The target is molybdenum cofactor biosynthesis protein B from Companilactobacillus.

Target sequence: MIDFGIITVSDTRTEVTDKSGQYIQTAMTEAGNNFVKKYIVKDDAQQITDAYNQLLTTSCKLILVNGGTGIARRDVTIDTLEPKFIKVIPGFGEYFRRISVDDIGLKALVSGAAAGITDSDQICYLLPGSTNACKTALEQIILPDLEHLIKEITK

Starting nanobody, numbered sequentially along the chain: QVQLQESGGGSVQAGGSLTLSCAASGYSFIIYWMGWFRQAPGKENEGVAAIFVDTGTTTYADSVKGRFTISRDNAKDTVYLRMNSLKPEDTAIYYCASLIKVPGSRSARVYWGQGTQVTVSS

The two are predicted to dock like this:
């Protein structure tokens, strides 16, 4: 089982209203993993970077980021974090978008999603902010493959 | 540089038909899916139809199923949206969108066309 951190990116959510961050924390801990820390930051490149850098220094093997991945000008999560990855995990975003069509329809195809490896050899997922999107990613992609991915990055 | 160019928009009366086309152009790229989105005045952008290049699988919004057909000419990197039995609520700007990987990029990205107006009068 692994240590994980959460970053929620939102101009409007607070700890009480962050349903997606609460879902991620609950689902990961019920799967037997150890919650380390959650940050809630604005749709602001510096705040996102600061939270990401804090988690690079922790015991986390997994960083789960939600929010700020749409197509609006204020949606800067992918543009901010993807360039910092030492390696992009190919195909995650394409697969996530394809399976999300069954849940939220064609709007899923233009939702941003990405994954990569950090400078601290952690896996970082960049997910849309909705709870349904986080459920799809965790239940259908991340949790089923987690043990295998951790073995691959620790070889 | 990849560009998406829509054509075929216009005005028709309710019950009429239009066919939109969208051509992807540029140097050396891979297309994963092509599709259509629309935005009516005062409404959010919504998906209309998409086709996945690798399987030919198509998907449609519930509001257009049975009336609209998406198809693709693989040889020309062109997607078509045949719209039959048009209704006033189909009035919108229609945007072509596509997930495309260009050489040298780290990942595929969604590209958007400029949009074409469809107006359906009662």
């Amino acid at each position: 089982m692994i240590d994980f951190g959460i970053i929620t990116v939102s101009d409007t959510r607070t700890e009480v209203t962050d349903k997606s961050g609460q879902y991620i924390q609950t689902a990961m801990t019920e799967a037997g993993n150890n919650f380390v820390k959650k940050y809630i930051v604005k749709d602001d490149a510096q705040q996102i970077t600061d939270a990401y850098n804090q988690l690079l220094t922790t015991s986390c093997k997994l960083i789960l980021v939600n929010g700020g991945t749409g197509i609006a000008r204020r949606d800067v999560t992918i543009d901010t974090l993807e360039p910092k990855f030492i390696k992009v995990i190919p195909g995650f975003g394409e697969y996530f978008r394809r399976i999300s069509v069954d849940d939220i329809g064609l709007k899923a195809l233009v939702s941003g999603a990405a994954a990569g490896i950090t400078d601290s050899d952690q896996i970082c997922y960049l997910l849309p902010g909705s709870t349904n999107a986080c459920k799809t990613a965790l239940e259908q992609i991340i949790l089923p493959d987690l043990e295998h991915l951790i073995k691959e990055i620790t070889k | 540089q990849v560009q998406l160019q829509e054509s075929g928009g216009g005005s028709v009366q309710a019950g009429g038909s239009l066919t939109l086309s969208c051509a992807a152009s540029g140097y050396s790229f891979i297309i994963y899916w092509m599709g259509w989105f629309r935005q009516a005045p005062g409404k959010e952008n919504e998906g209309v139809a998409a086709i996945f290049v690798d399987t030919g699988t198509t998907t449609y919004a519930d509001s257009v199923k049975g009336r609209f057909t998406i198809s693709r000419d693989n040889a020309k990197d062109t997607v078509y949206l045949r719209m039959n039995s048009l209704k006033p609520e189909d009035t919108a700007i229609y945007y072509c969108a596509s997930l495309i990987k260009v050489p040298g990029s780290r990942s595929a990205r969604v590209y958007w066309g400029q949009g074409t107006q469809v107006t359906v009068s009662s």

All structures and binding outcomes here are computational estimates, and none has been measured.

What happens when A50W and D54M put larger, hydrophobic side chains into the binder's CDR2? The parent, our starting design, has no reliable pose, so neither old residue has a known contact.

Prediction: The variant underperforms in silico. It has no reliable pose either, leaving no contacts to explain why.

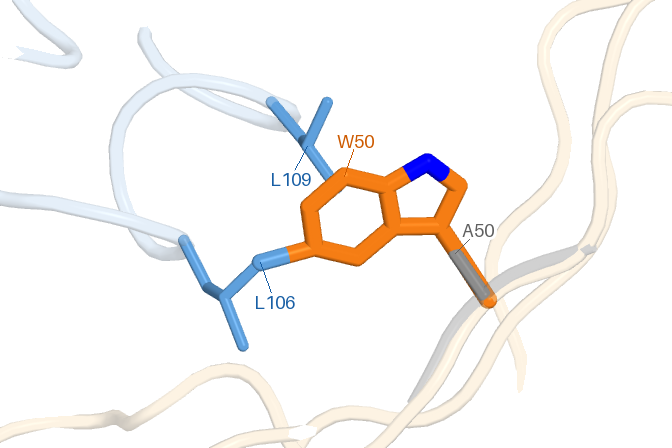
A50W near target L106 and L109, with the old binder overlaid on the new pose; close-ups show old side chains in gray, new ones in orange and target residues in blue. These views use one predicted model apiece and draw its polar contacts as dashes; the text follows the consensus of the predictions, so the two can differ.

How about A50V and T55R in CDR2, with V110P in CDR3? Again, the old residues have no established partners.

Prediction: The calculation disfavors this combination. Proline restricts the backbone, but with the pose still uncertain, no single mutation can be blamed.

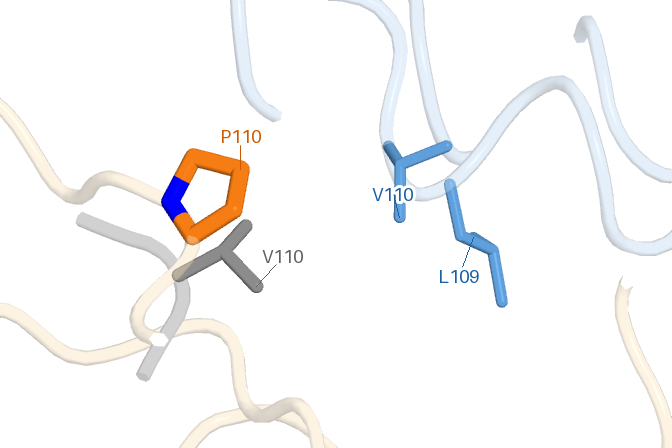
Binder mutation V110P beside target L109 and V110.

Suppose F52L removes a ring from CDR2 while S107Y and A108T enlarge CDR3 residues, all at positions with unknown contacts. What follows?

Prediction: This variant comes out behind the parent, and its placement on the target remains unresolved.

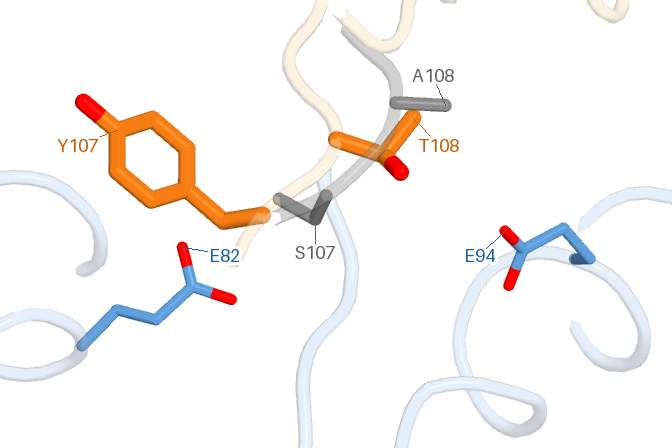
S107Y and A108T with target E82 and E94.

What if F52L is paired instead with T59K, adding positive charge to CDR2? Neither F52 nor T59 can be placed against the target in the parent.

Prediction: The pair is disfavored, again without a trustworthy pose. Both variants carrying F52L trail the parent, but neither isolates it.

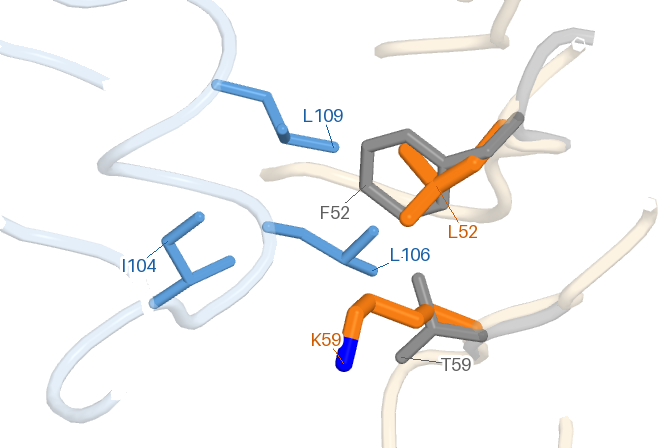
T59K and F52L near target I104, L106 and L109, with the old binder overlaid on the new pose.

What comes of W33M in CDR1 with R106F and R109Y, which trade CDR3 charges for aromatic rings? The old residues' partners are unknown.

Prediction: The parent stays ahead in the calculation. No dependable interface emerges to suggest a reason.

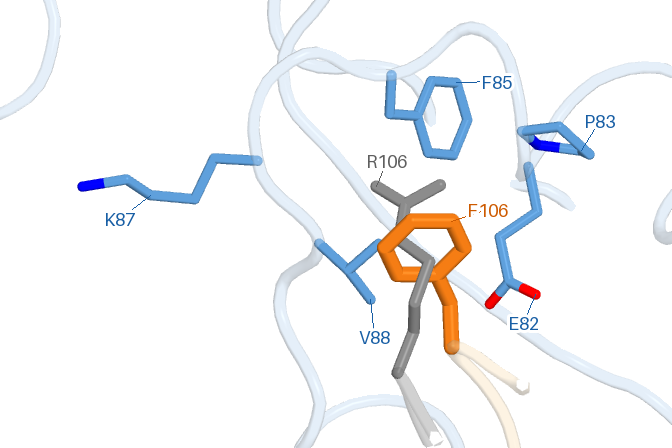
R106F with target E82, P83, F85, K87 and V88.

Now take F52E, T59W and V110F, none at a position with defined contacts. What do an acid and extra rings do?

Prediction: Together they underperform in silico, and how the binder sits is still unclear.

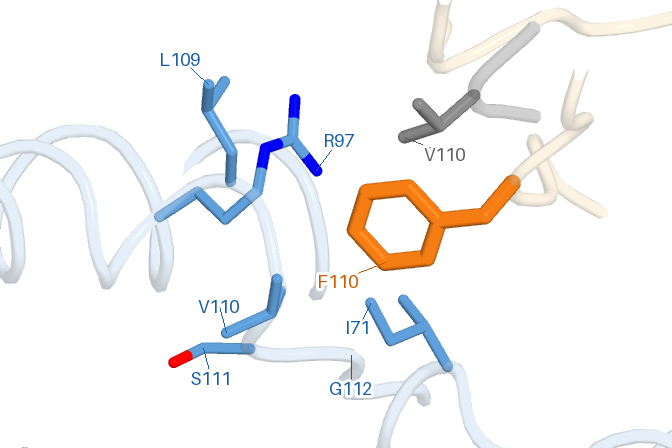
Binder mutation V110F among target I71, R97 and L109 to G112.

How does the binder respond to D54L and T59L, which replace polar CDR2 residues of unknown role with leucine?

Prediction: It comes out behind, with no credible pose to interpret. The starting design remains the parent.

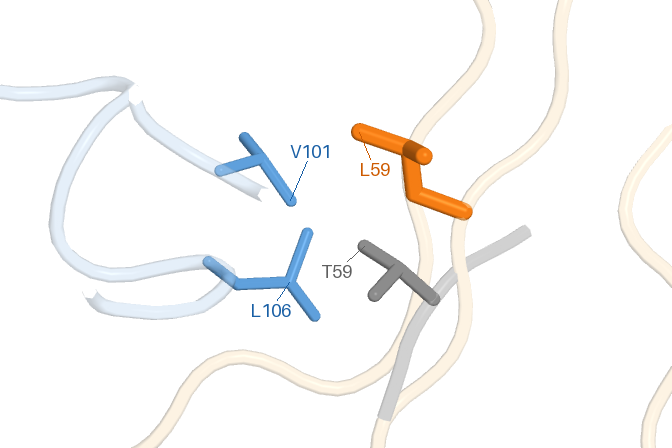
T59L beside target V101 and L106.

What about L99R and K101L, which in effect move a positive charge along CDR3? Neither L99 nor K101 has an established contact.

Prediction: The calculation strongly favors this variant, and a defined pose appears. R99 lies against target E94 and R97, forming a salt bridge with E94 despite the like charge of R97. L101 makes no lasting contact. Arginine plausibly anchors the loop, although removing K101 may also matter. Both mutations are carried forward.

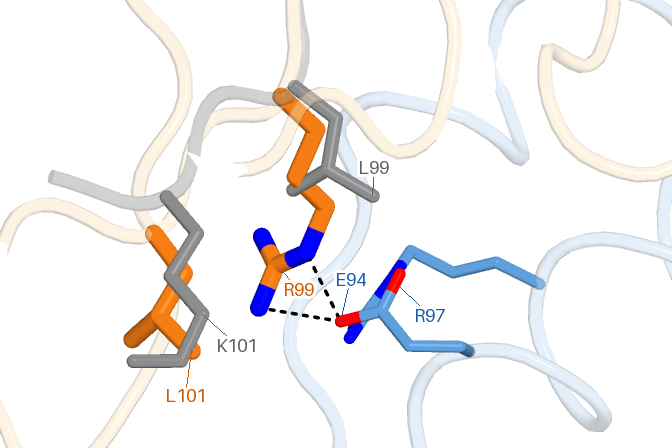
L99R and K101L with target E94 and R97.

What should we expect from T55Q, T59L and R106D? In the parent, T55 grazes target R98 and T59 rests on target L106. Binder R106 hydrogen-bonds to the backbone of target F85 and packs against V88.

Prediction: The variant falls far behind in the calculation. Q55 loses touch with the target, while L59 contacts target V101 as well as L106. D106 stays against V88 but loses the hydrogen bond. That loss is a likely cost, since aspartate is short and cannot donate to a backbone carbonyl as arginine can.

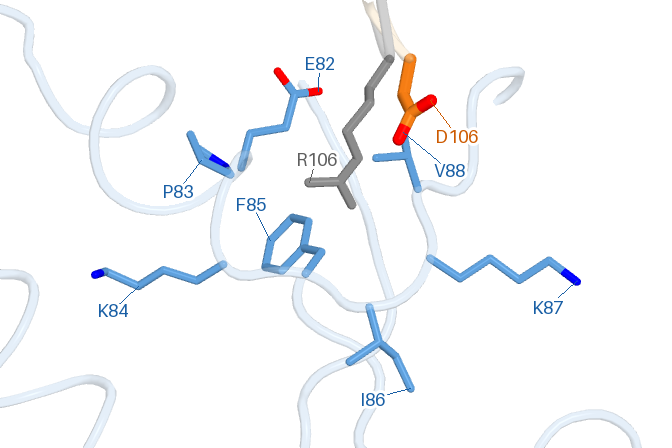
R106D along target residues E82 to V88.

And F52Y, R106Y and S107R? Binder F52 packs against target R98 and L109, R106 holds target F85 and V88, and S107 hydrogen-bonds to target E82.

Prediction: This set underperforms badly in silico. Y52 keeps the same partners and R107 makes a salt bridge with E82, but Y106 only brushes V88, and binder R99 stops packing on target R97. As with D106, the bond to F85 is gone, suggesting that arginine matters here, though it is never changed alone.

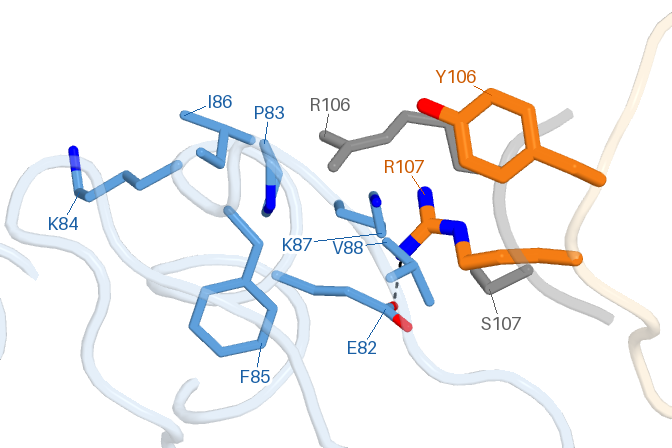
R106Y and S107R along target residues E82 to V88.

What happens when Y32E, T55D and S105R all add charge? Binder Y32 lies against target E94, T55 only skims target R98, and S105 has no consistent contact.

Prediction: The variant comes out ahead and becomes the parent. E32 forms a salt bridge with target R97 while staying against the like-charged E94, D55 pairs with R98, and R105 lightly touches target D79. Elsewhere, binder W33 and R99 gain hydrogen bonds to the backbone of target L109. In exchange, R99 gives up E94, W33 leaves target V110, and binder D54 sits close to E94's like charge. Matching the target's arginines with acids probably outweighs these costs.

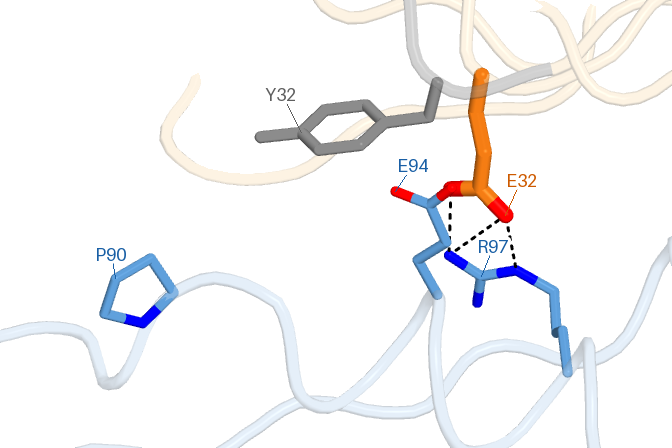
Y32E with target P90, E94 and R97.

Where do D55N, T57D and R99P lead? Binder D55 has its salt bridge to target R98, which T57 just grazes. R99 lies on target R97 and hydrogen-bonds to the backbone of target L109, V110 and S111.

Prediction: The calculation disfavors the variant. N55 retains only a faint contact with R98, and neither D57 nor P99 engages the target steadily. Binder R106 also stops packing on target E82, and binder V110 on target I71. The likely reasons are that asparagine lacks the charge for a salt bridge and proline has no hydrogen-bond donor.

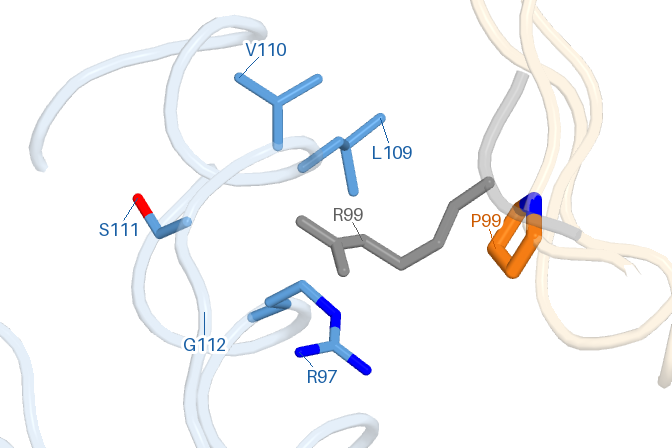
R99P with target R97 and L109 to G112.

What do you make of W33Q, S107T and A108P? Binder W33 packs on target L109 and hydrogen-bonds to its backbone, S107 hydrogen-bonds to target E82, and A108 has no steady partner.

Prediction: The variant outperforms the parent in silico, and all its mutations are kept. T107 preserves the bond to E82 and adds packing and a backbone hydrogen bond there. Q33 still packs on L109, without the hydrogen bond, and P108 brushes target R97. Binder F37 now reaches target L109, and binder R109 forms a salt bridge with E82. Meanwhile, binder F52 leaves target L109, and binder R99 and R106 lose their bonds to the backbone of target V110 and P83, respectively. A firmer hold on E82, perhaps with a loop stiffened by proline, could explain the gain.

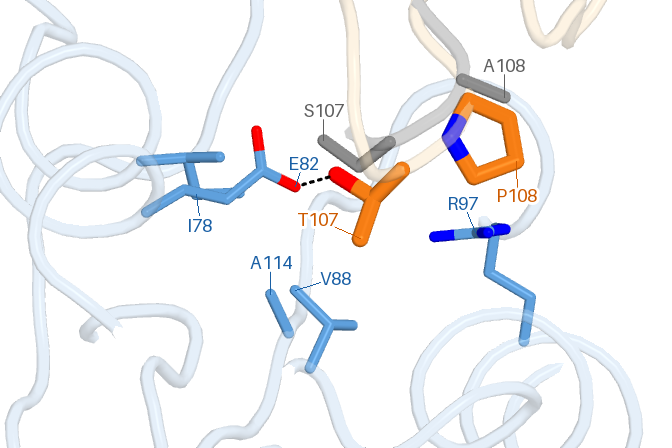
S107T and A108P with target I78, E82, V88, R97 and A114.

How will E32R, R99K and T107V fare? Binder E32 pairs with target R97 beside E94, R99 lies on R97 and bonds to the backbone of target L109 and S111, and T107 hydrogen-bonds to target E82.

Prediction: The variant is heavily disfavored. R32 switches its salt bridge to E94. K99 keeps R97 and S111 and packs on target V110, but loses the L109 bond. V107 packs against target I78, E82 and A114 without hydrogen bonding. Binder Q33 gains a hydrogen bond to R97, and R106 a salt bridge with E82, but these evidently do not compensate. Losing threonine's hydroxyl, arginine's branched donor group or the acid next to R97 could each contribute.

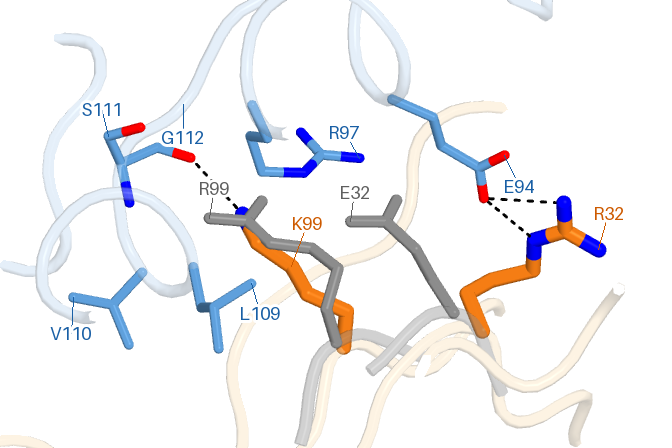
R99K and E32R with target E94, R97 and L109 to G112.

What results from D54V, T57I and A97K? Binder D54 forms a salt bridge with target R98 near the like-charged E94, T57 skims R98, and A97 lightly touches target L109.

Prediction: The variant comes out far behind and no longer has a reliable pose, so contacts cannot tell us why. Removing the salt bridge or forcing lysine into a small residue's space might be responsible.

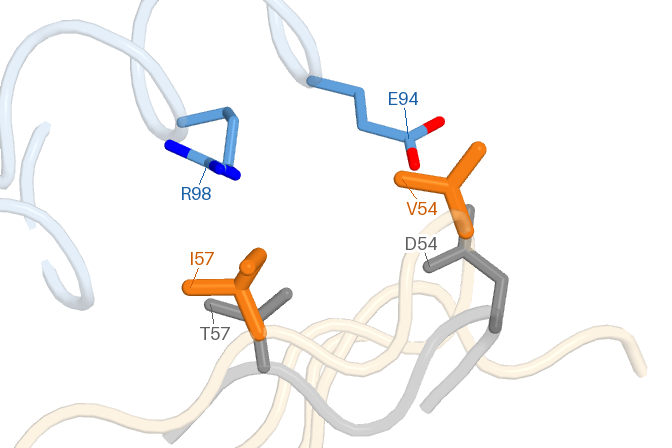
D54V and T57I with target E94 and R98.

Which design, then, is best overall? It carries Y32E, W33Q, T55D, L99R, K101L, S105R, S107T and A108P, has a confidently modelled interface, and far outperforms the start in silico.

Final sequence: QVQLQESGGGSVQAGGSLTLSCAASGYSFIIEQMGWFRQAPGKENEGVAAIFVDDGTTTYADSVKGRFTISRDNAKDTVYLRMNSLKPEDTAIYYCASRILVPGRRTPRVYWGQGTQVTVSS

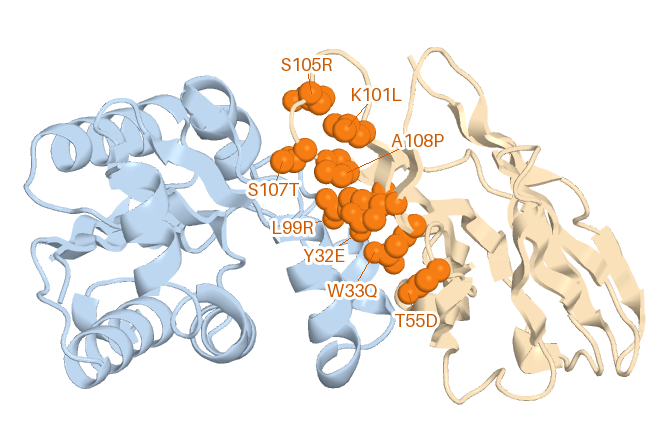
The final complex, with the target in pale blue, the binder in pale orange and mutated side chains as orange spheres.

So what does this target want from a binder? The predictions favor acids facing its helical arginines, with binder E32 at R97 and D54 and D55 at R98, even with target E94 nearby. They favor arginines at binder 99 and 106, long donors that reach the target backbone at L109 and S111, and at E82 and F85, respectively. Target D79 and E82 take salt bridges, D79 from binder R105 and both from binder R109, while a small hydroxyl side chain at binder 107 suits E82.

Packing completes the modelled interface. Binder F37, V110 and W112 cover the hydrophobic patch of target I71, L109 and V110, with binder Q33 also on L109. Binder F52 rests on target R98, and T59 on target V101 and L106.

Since mutations always come in groups, advice on any one position is an inference. With that caution, the predictions argue against replacing R99 or R106, removing the acids at 32, 54 and 55, or giving up the hydroxyl at 107 for hydrophobic contact alone.